Improving a minibinder against 1,4-alpha-glucan branching enzyme

The target is bacterial 1,4-alpha-glucan branching enzyme, possibly a single domain of it, and the binder is a 94-residue minibinder.

Target sequence: MAQANKITDHDRIRRWAEERGGRPARVRDTAGRGGGGVLRFDFQEKDEALEEIPWDEFFRIFDENKLALLEQDETASGKTSRFSKFVNR

Starting binder sequence: KKLGLSPIEIDLFLDDDGIIEFLDENGNVLNVISKEEAVKNIELFFKKLTKAAKSLVDKENKEPKISEEAMKEIADALKEGKLSQISVLFPYYN

Here is the predicted structure of the unmutated complex.
Amino acid sequence: MAQANKITDHDRIRRWAEERGGRPARVRDTAGRGGGGVLRFDFQEKDEALEEIPWDEFFRIFDENKLALLEQDETASGKTSRFSKFVNR
Amino acid sequence: KKLGLSPIEIDLFLDDDGIIEFLDENGNVLNVISKEEAVKNIELFFKKLTKAAKSLVDKENKEPKISEEAMKEIADALKEGKLSQISVLFPYYN
Repeated sequence: MAQANKITDHDRIRRWAEERGGRPARVRDTAGRGGGGVLRFDFQEKDEALEEIPWDEFFRIFDENKLALLEQDETASGKTSRFSKFVNR
Repeated sequence: KKLGLSPIEIDLFLDDDGIIEFLDENGNVLNVISKEEAVKNIELFFKKLTKAAKSLVDKENKEPKISEEAMKEIADALKEGKLSQISVLFPYYN
């Protein structure tokens, strides 16, 4: 059964992302919104909608907005999953 | 979510094997369909999506409905090969 986890630990989040080739990012032009921006992971595509940010800034925004990461470790077919979603703590 | 005042939310996630997963708010996989089958049989796709949403409803005689706008958006994304991850909101039921 595919299983998702709701996590807030910074090291675990970073490891989950980096193991999948993901880099910390923000949706471009959202930094001026009162929460510091809309967080995303960039999975090795040069997505022009995203701007990469340092992990320190990523986790500052994450904590300030009281977010958690809902992440899937494996897909329904048992392969490594890149599904994630930022949800409220 | 038993109080029925919040919309039901299902995430559609296309994995690297071309399988679309239908996930609830906790990330549980409710149903799957291949991208190829969804494109070939869009009615089956929406039937599976509605069935997944119905599995989250406490009231047996109510059927969640997806808006026409959301259906068009999803169908267009499937046809254009642009679906990767979309959240679908179903209206409240009575």

Every structure and every verdict on binding here is computed from a modelled interface, not measured.

The site on the target combines strand residues Leu70, Ser84 and Lys85 with loop residues including Gln72, Thr75, Ala76, Ser77, Lys79, Arg82 and Phe83. It offers positive charge (Lys79, Arg82, Lys85), an aromatic ring (Phe83) and exposed backbone. In the starting model, the binder's first strand brings Glu9 and Asp11 to salt bridges with target Lys85, Phe13 against target Arg82 and Phe83, and Asp15 against target Thr75. In the loop that follows, Asp16 pairs with target Arg82, while Asp17 pairs with target Lys79 and hydrogen-bonds to target Ser77. On strand 2, Glu21 hydrogen-bonds to target Gln72 and to the backbone of target Ala76, and Leu23 lies on target Phe83. On strand 4, binder Gln85 touches target Phe83 and hydrogen-bonds to the backbone of target Ser84. This design is the first baseline; a variant predicted to bind better replaces it.

Q: Trial 1 makes Phe13Asn/Leu23Met/Glu25Asn, two replacements on the strands and one in the loop after strand 2. How should the variant be ranked against the baseline in binding the target?
A: Far below it, by prediction, so the baseline stays. Phe13 and Leu23 both rest on target Phe83, and Glu25 only grazes target Leu70. The variant has no reliably modelled pose. A likely factor is that Asn13 is small and polar where an aromatic ring had been.

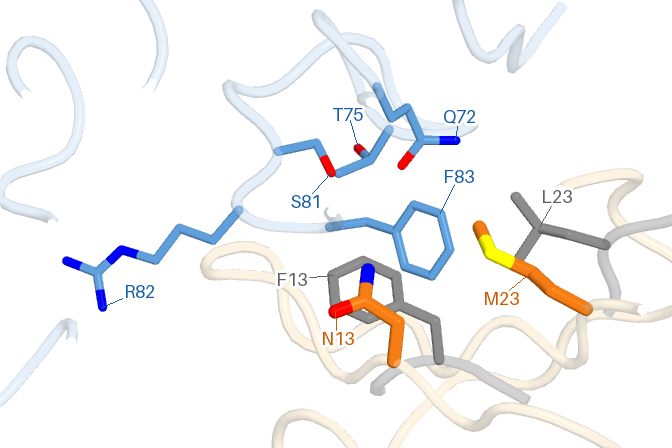
Close-up of Phe13Asn and Leu23Met, old side chains gray, new ones orange, and target residues, including Arg82 and Phe83, blue. Each close-up shows one of several predicted models, with close polar atoms joined by dashes; the text follows the consensus of the predictions, so the two can differ.

Q: Trial 2 makes Phe13Tyr/Asp15Ala, both on strand 1. If the baseline acquires them, which direction would binding move?
A: Upward, by prediction, and both replacements carry forward. Tyr13 keeps the packing on target Arg82 and Phe83 and adds a hydrogen bond to the backbone of Arg82. Ala15 makes only light contact with target Thr75, and Asp17 loses its salt bridge with target Lys79. The gain probably owes something to the new hydroxyl, though the pair is untested separately.

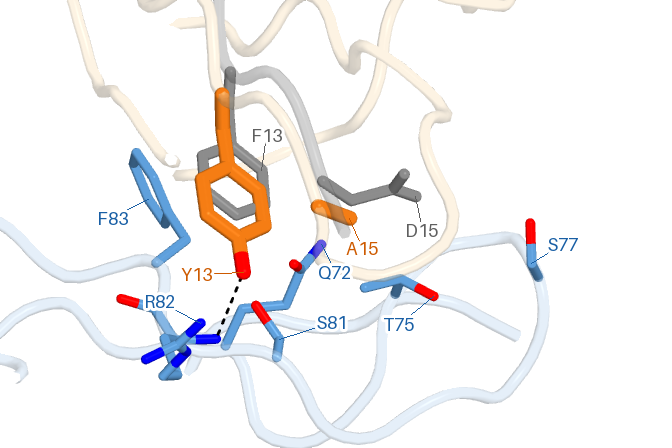
Close-up of Phe13Tyr and Asp15Ala near target Thr75, Arg82 and Phe83.

Q: Trial 3 makes Glu21Gln/Gly27Phe, on strand 2 and in the loop after it. Does this improve or worsen binding to the target?
A: It worsens it greatly, the model predicts; the baseline keeps Glu21 and Gly27. Gln21 retains all of Glu21's contacts, and Phe27 gains a broad set, from target Leu70 to Lys85, where Gly27 had almost none. Tyr13, however, no longer packs on target Arg82. Perhaps the bulky ring disturbs its neighbours, but the contacts do not settle it.

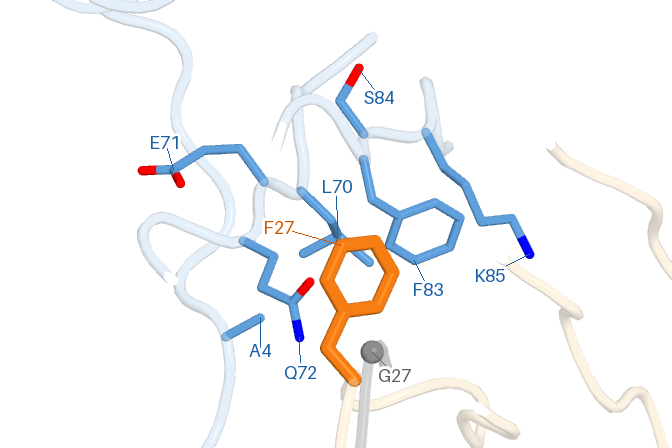
Close-up of Gly27Phe among target Leu70, Gln72, Phe83 and Lys85.

Q: Trial 4 makes Ile19His/Leu23Gln, both on strand 2. How should the variant be ranked against the baseline?
A: Far below it, according to the prediction, and the baseline is unchanged. Ile19 has no steady contact with the target, whereas Leu23 packs on target Phe83. The variant's pose is too uncertain to read new contacts from. Exchanging greasy Leu23 for polar Gln plausibly weakens the hold on that ring.

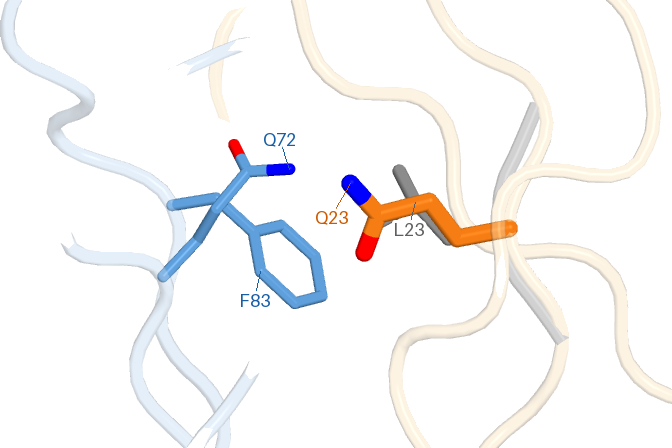
Close-up of Leu23Gln, laid onto the earlier design's pose, with target Gln72 and Phe83.

Q: Trial 5 makes Leu49Ile/Ile86His/Pro91Glu, one replacement on helix 2 and two on strand 4. In which direction would binding move?
A: Upward, most likely, on the computed ranking, so all three join Tyr13 and Ala15 in the baseline. None of these positions steadily touches the target, before or after. The contacts therefore do not explain the gain, and nothing shows which replacement matters.

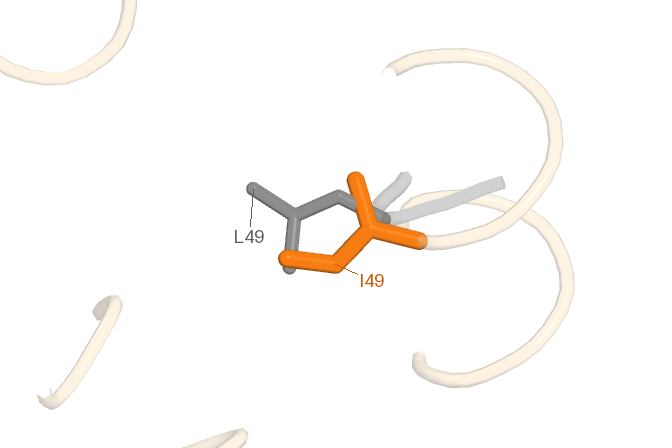
Close-up of Leu49Ile, with no target residue close enough to be drawn.

Q: Trial 6 makes Tyr13Phe/Val29Met, on strand 1 and in the loop before strand 3. Does this improve or worsen binding?
A: It is predicted to worsen it greatly, and the baseline holds. Phe13 still packs on target Arg82 and Phe83 but loses the hydrogen bond to Arg82's backbone. Met29 packs on target Ala76, which Val29 only brushes, and the whole pose shifts. Losing the hydroxyl may contribute, though Met29 could too.

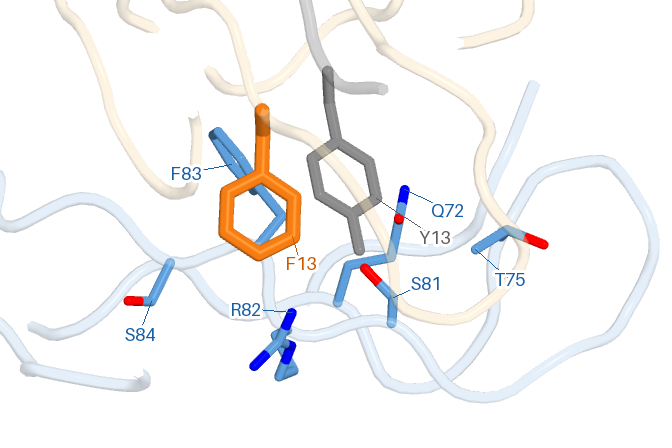
Close-up of Tyr13Phe beside target Arg82 and Phe83.

Q: Trial 7 makes Asp11Tyr/Asn26Met, on strand 1 and in the loop after strand 2. How should the variant be ranked against the baseline?
A: Well below it, the model expects, so neither replacement is kept. Asp11 forms a salt bridge with target Lys85 and packs on it and on Phe83; Asn26 has only faint contact with target Ala4 and Leu70. No trustworthy pose emerges for the variant. Tyr11 has no negative charge to offer the lysine, a probable part of the loss.

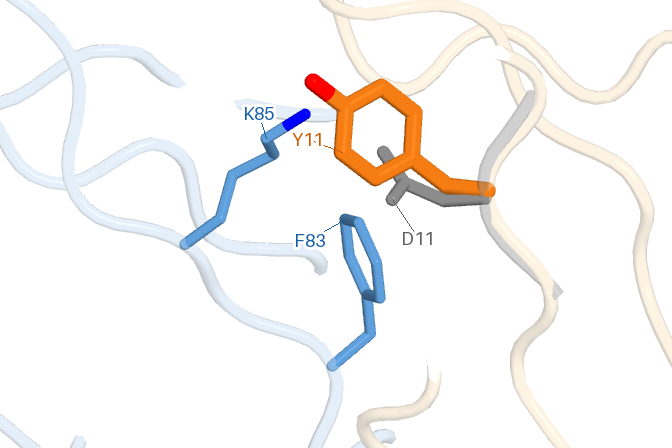
Close-up of Asp11Tyr, laid onto the earlier design's pose, with target Phe83 and Lys85.

Q: Trial 8 makes Glu9Gln/Tyr13Lys/Asp16Phe, two replacements on strand 1 and one in the next loop. Which direction would binding move?
A: Sharply downward, by prediction; the baseline remains. Glu9 pairs with target Lys85, Asp16 pairs with target Arg82, and Tyr13 packs on Arg82 and Phe83. The variant's placement is unreliable. Two acids are gone and a positive charge arrives near target Arg82, which probably adds repulsion.

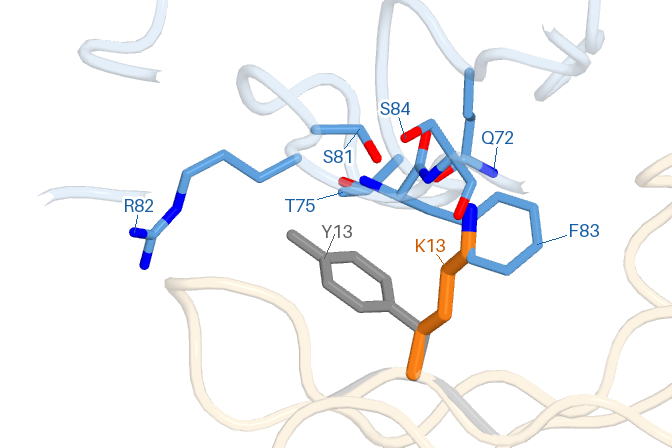
Close-up of Tyr13Lys, laid onto the earlier design's pose, with target Arg82 and Phe83.

Q: Trial 9 makes Gly27Met/Gln85Gly, in the loop after strand 2 and on strand 4. Does this improve or worsen binding?
A: It worsens it, on the prediction, and the baseline stands. Met27 gains packing on several target residues, among them Leu70, Gln72 and Phe83. Gly85 loses binder Gln85's contact with Phe83 and its hydrogen bond to the backbone of target Ser84. Glycine has no side chain to replace these, so the new contacts may not compensate.

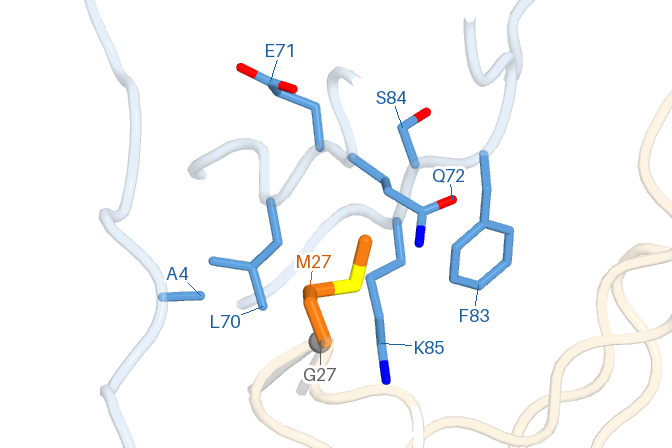
Close-up of Gly27Met near target Leu70, Gln72, Phe83 and Lys85.

Q: Trial 10 makes Asp11Asn/Tyr13Leu/Ile19Val, spread over strands 1 and 2. How should the variant be ranked against the baseline?
A: Far beneath it in the computed ranking, so nothing changes. Asp11 has its salt bridge with target Lys85, Tyr13 its packing and backbone hydrogen bond at target Arg82, and Ile19 a marginal touch on target Ser77. The new pose cannot be trusted. Asn11 is uncharged and Leu13 has no hydroxyl, so both may cost binding.

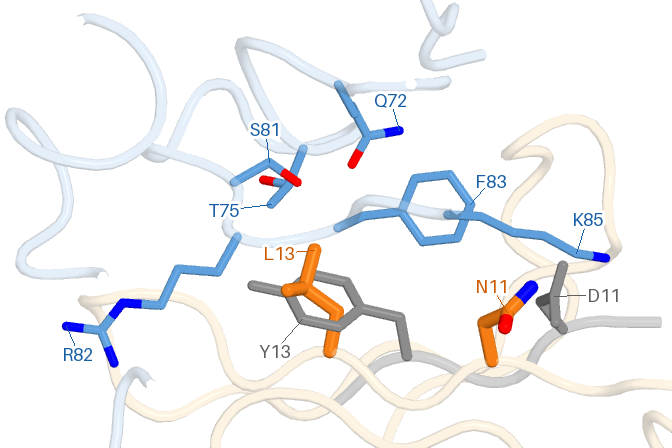
Close-up of Tyr13Leu and Asp11Asn with target Arg82, Phe83 and Lys85.

Q: Trial 11 makes Tyr13Phe/Leu30Ile/Glu36Lys, on strand 1, strand 3 and helix 1. Which direction would binding move?
A: Downward, the prediction says, and the baseline is kept. Positions 30 and 36 have no steady contact with the target in either version. Phe13 keeps the packing on target Arg82 and Phe83 but not the hydrogen bond to Arg82's backbone. That missing bond is the one visible loss, and a reasonable suspect.

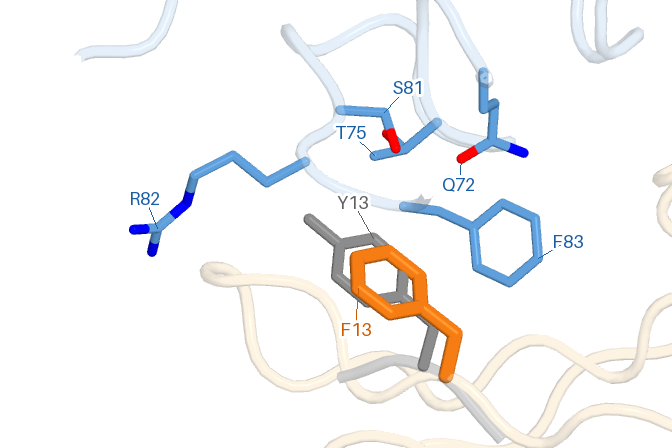
Close-up of Tyr13Phe with target Arg82 and Phe83.

Q: Trial 12 makes Tyr13His/Ile19Ala, on strands 1 and 2. Does this improve or worsen binding?
A: It makes it much worse, as predicted, and the baseline persists. His13 packs on target Phe83 but gives up both the packing on target Arg82 and the backbone hydrogen bond there. Ala19 loses a slight contact with target Ser77, and the pose shifts. His is smaller than Tyr, which may be why it covers less.

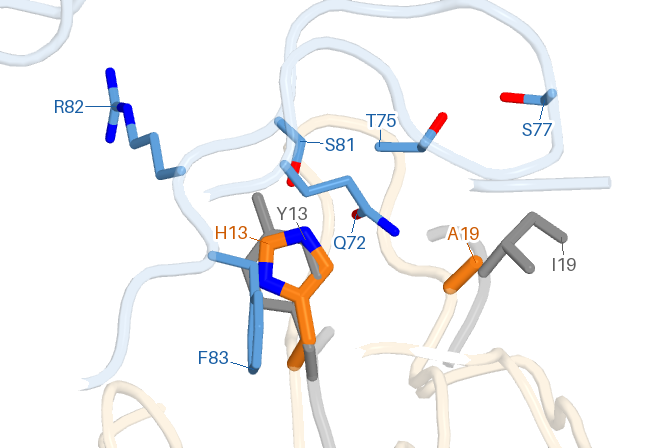
Close-up of Tyr13His and Ile19Ala near target Ser77, Arg82 and Phe83.

Q: Trial 13 makes Tyr13Lys/Asn26Ile, on strand 1 and in the loop after strand 2. How should the variant be ranked against the baseline?
A: A long way below, by prediction; the baseline does not move. Tyr13 has its packing and hydrogen bond to lose, Asn26 only passing contact with target Ala4 and Leu70. The variant's pose is not dependable. Lys13 is neither aromatic nor suited by charge to sit beside target Arg82.

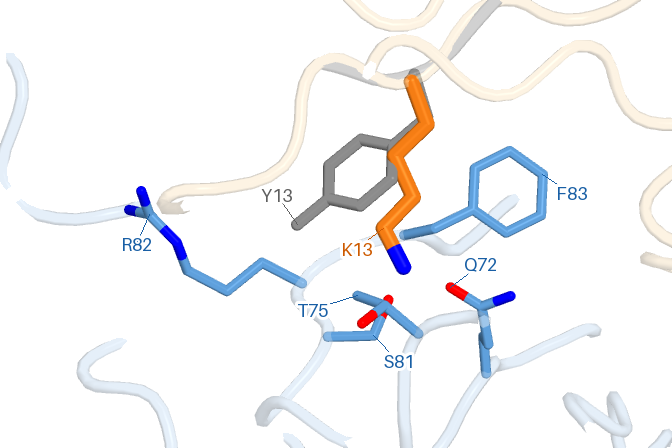
Close-up of Tyr13Lys, laid onto the earlier design's pose, with target Arg82 and Phe83.

Q: Trial 14 makes Asp11Glu/Ile19Met/Val29Lys, on strands 1 and 2 and in the loop before strand 3. Which direction would binding move?
A: Strongly downward, most likely, so the baseline carries on. Asp11 pairs with target Lys85, while Ile19 and Val29 make only slight contacts. The model finds no convincing pose. Glu11 keeps the charge but is longer, so it may not fit as Asp does; Lys29 also adds positive charge near a basic site.

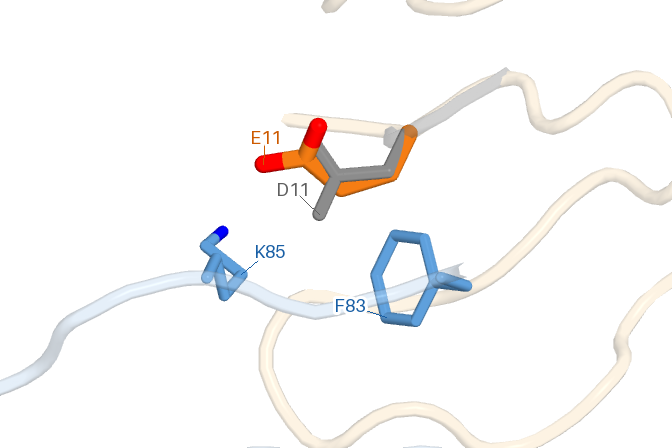
Close-up of Asp11Glu, laid onto the earlier design's pose, with target Phe83 and Lys85.

Q: Trial 15 makes Tyr13Val/Ile19Tyr, on strands 1 and 2. Does this improve or worsen binding?
A: It worsens it by a large margin, in the model's estimate, and neither is adopted. Tyr13's contacts with target Arg82 and Phe83 are at stake, against Ile19's slight touch on target Ser77. The new arrangement is poorly determined. Val13 is small and lacks both ring and hydroxyl, a plausible handicap.

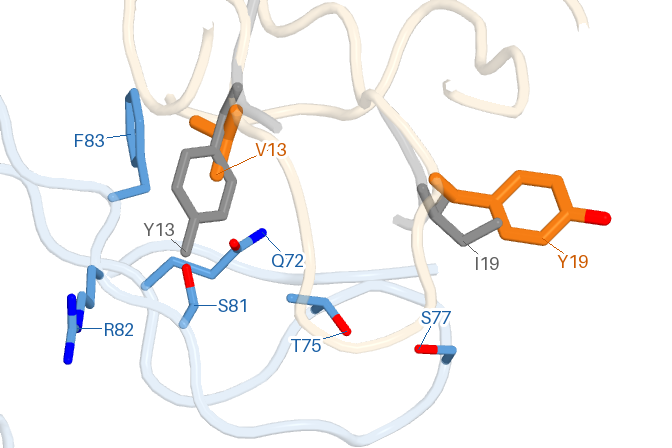
Close-up of Tyr13Val and Ile19Tyr with target Ser77, Arg82 and Phe83.

Q: Trial 16 makes Asp16Asn/Glu21Asp, in the loop after strand 1 and on strand 2. How should the variant be ranked against the baseline?
A: Far lower, on the prediction, and the baseline survives. Asp16 pairs with target Arg82; Glu21 hydrogen-bonds to target Gln72 and to the backbone of Ala76 and packs on Thr75. The variant yields no dependable pose. Asn16 cannot form a salt bridge, and Asp21 is shorter than Glu, so either may hurt.

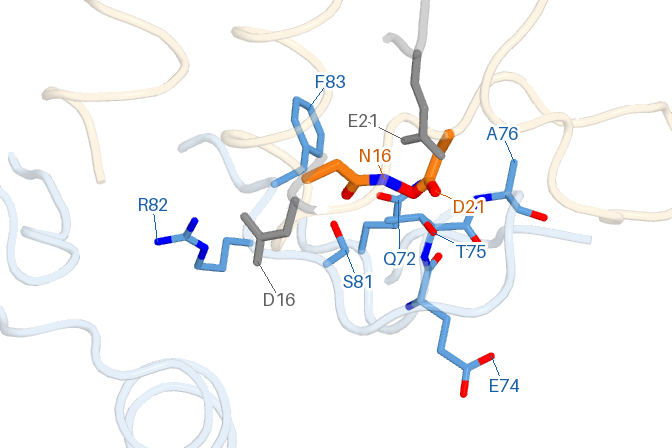
Close-up of Glu21Asp and Asp16Asn, laid onto the earlier design's pose, with target Gln72, Thr75, Ala76 and Arg82.

Q: Trial 17 makes Ala15Tyr/Glu21Gln, on strands 1 and 2. Which direction would binding move?
A: Steeply downward, by prediction; Ala15 and Glu21 stay in the baseline. Tyr15 packs on target Thr75, Lys79 and Thr80 and hydrogen-bonds to Thr80's backbone, far more than Ala15 does. Gln21 matches every contact of Glu21. The contacts alone would not foretell this fall, and its cause stays open.

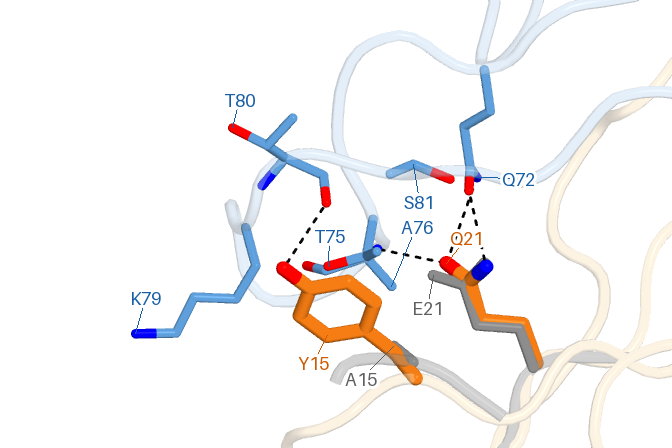
Close-up of Glu21Gln and Ala15Tyr with target Gln72, Thr75, Lys79 and Thr80.

Q: Trial 18 makes Asp17Thr/Glu25Gln/Asn26Gln, all in loops flanking strand 2. Does this improve or worsen binding?
A: It is expected to worsen it severely, and the baseline remains in place. Asp17 hydrogen-bonds to target Ser77, while Glu25 and Asn26 make only weak contact around target Leu70. No firm pose is available for the variant. Two negative charges disappear close to a basic site, which may matter.

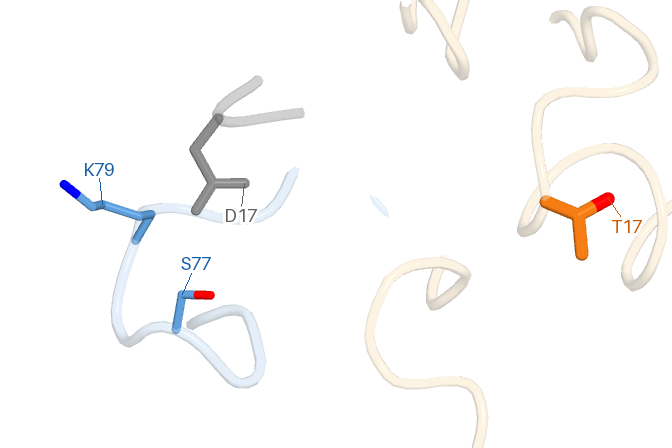
Close-up of Asp17Thr, laid onto the earlier design's pose, with target Ser77 and Lys79.

Q: Trial 19 makes Asp11Glu/Glu25Val/Gln85Asn, on strand 1, in the loop after strand 2 and on strand 4. How should the variant be ranked against the baseline?
A: Far below the baseline, the prediction holds. Asp11 pairs with target Lys85, and binder Gln85 touches target Phe83 and hydrogen-bonds to the backbone of Ser84. The pose is again unresolved. Glu11 and Asn85 keep the chemistry but change the length, so fit may be the trouble.

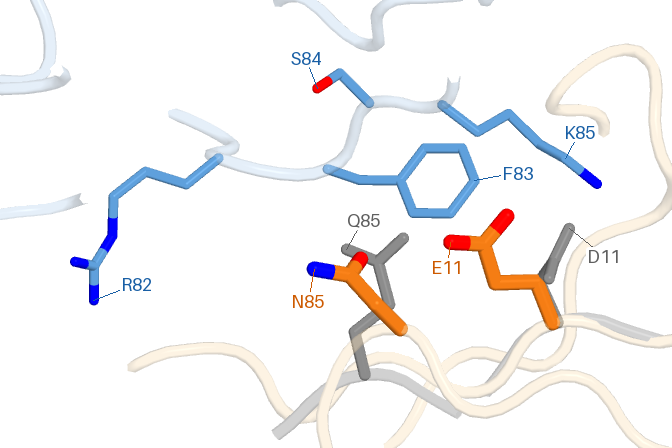
Close-up of Asp11Glu and Gln85Asn, laid onto the earlier design's pose, with target Phe83, Ser84 and Lys85.

The best design overall is therefore the one from trial 5, the start plus Phe13Tyr/Asp15Ala/Leu49Ile/Ile86His/Pro91Glu. It is predicted to bind better than the start, through a confidently modelled interface.

Final binder sequence: KKLGLSPIEIDLYLADDGIIEFLDENGNVLNVISKEEAVKNIELFFKKITKAAKSLVDKENKEPKISEEAMKEIADALKEGKLSQHSVLFEYYN

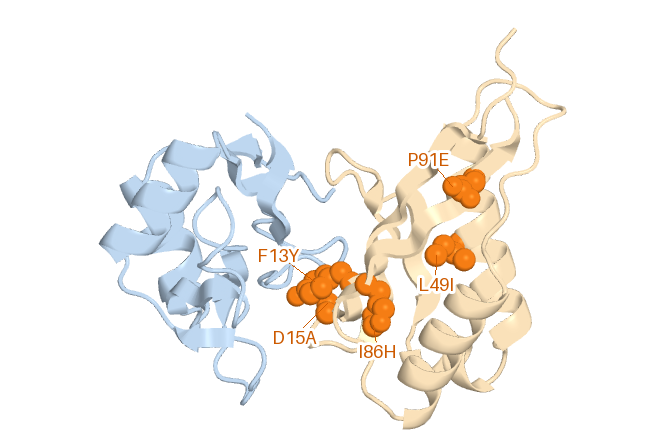
The whole final complex, target pale blue and binder pale orange, with the side chains that differ from the start as orange spheres.

What does this target want from a binder? At position 13, the predictions favor Tyr: an aromatic ring for target Phe83 and Arg82, plus a hydroxyl for Arg82's backbone. Phe, His, Leu, Val and Lys all rank lower there, though always alongside other replacements. Around it, the predictions favor acids facing the basic residues: Glu9 and Asp11 toward target Lys85, and Asp16 toward Arg82. Asp17 serves target Ser77. At position 11 even Glu fares badly in company, so charge alone may not suffice.

On strand 2, Glu21 and Leu23 are the favored choices, one polar for target Gln72 and Ala76, the other greasy for Phe83. Gln21 keeps its contacts yet appears only in losing combinations, which remains unexplained. On strand 4, binder Gln85 suits target Phe83 and Ser84 better than Gly or Asn seem to, again with other changes present.

The predictions advise against removing acids from this basic site, adding lysine to it, or putting bulk at positions 15 and 27. Tyr15, Phe27 and Met27 all gain contacts in variants that rank lower, so more contact is not reliably better. Finally, the gain from positions 49, 86 and 91, away from the target, is a reminder that the interface does not account for everything.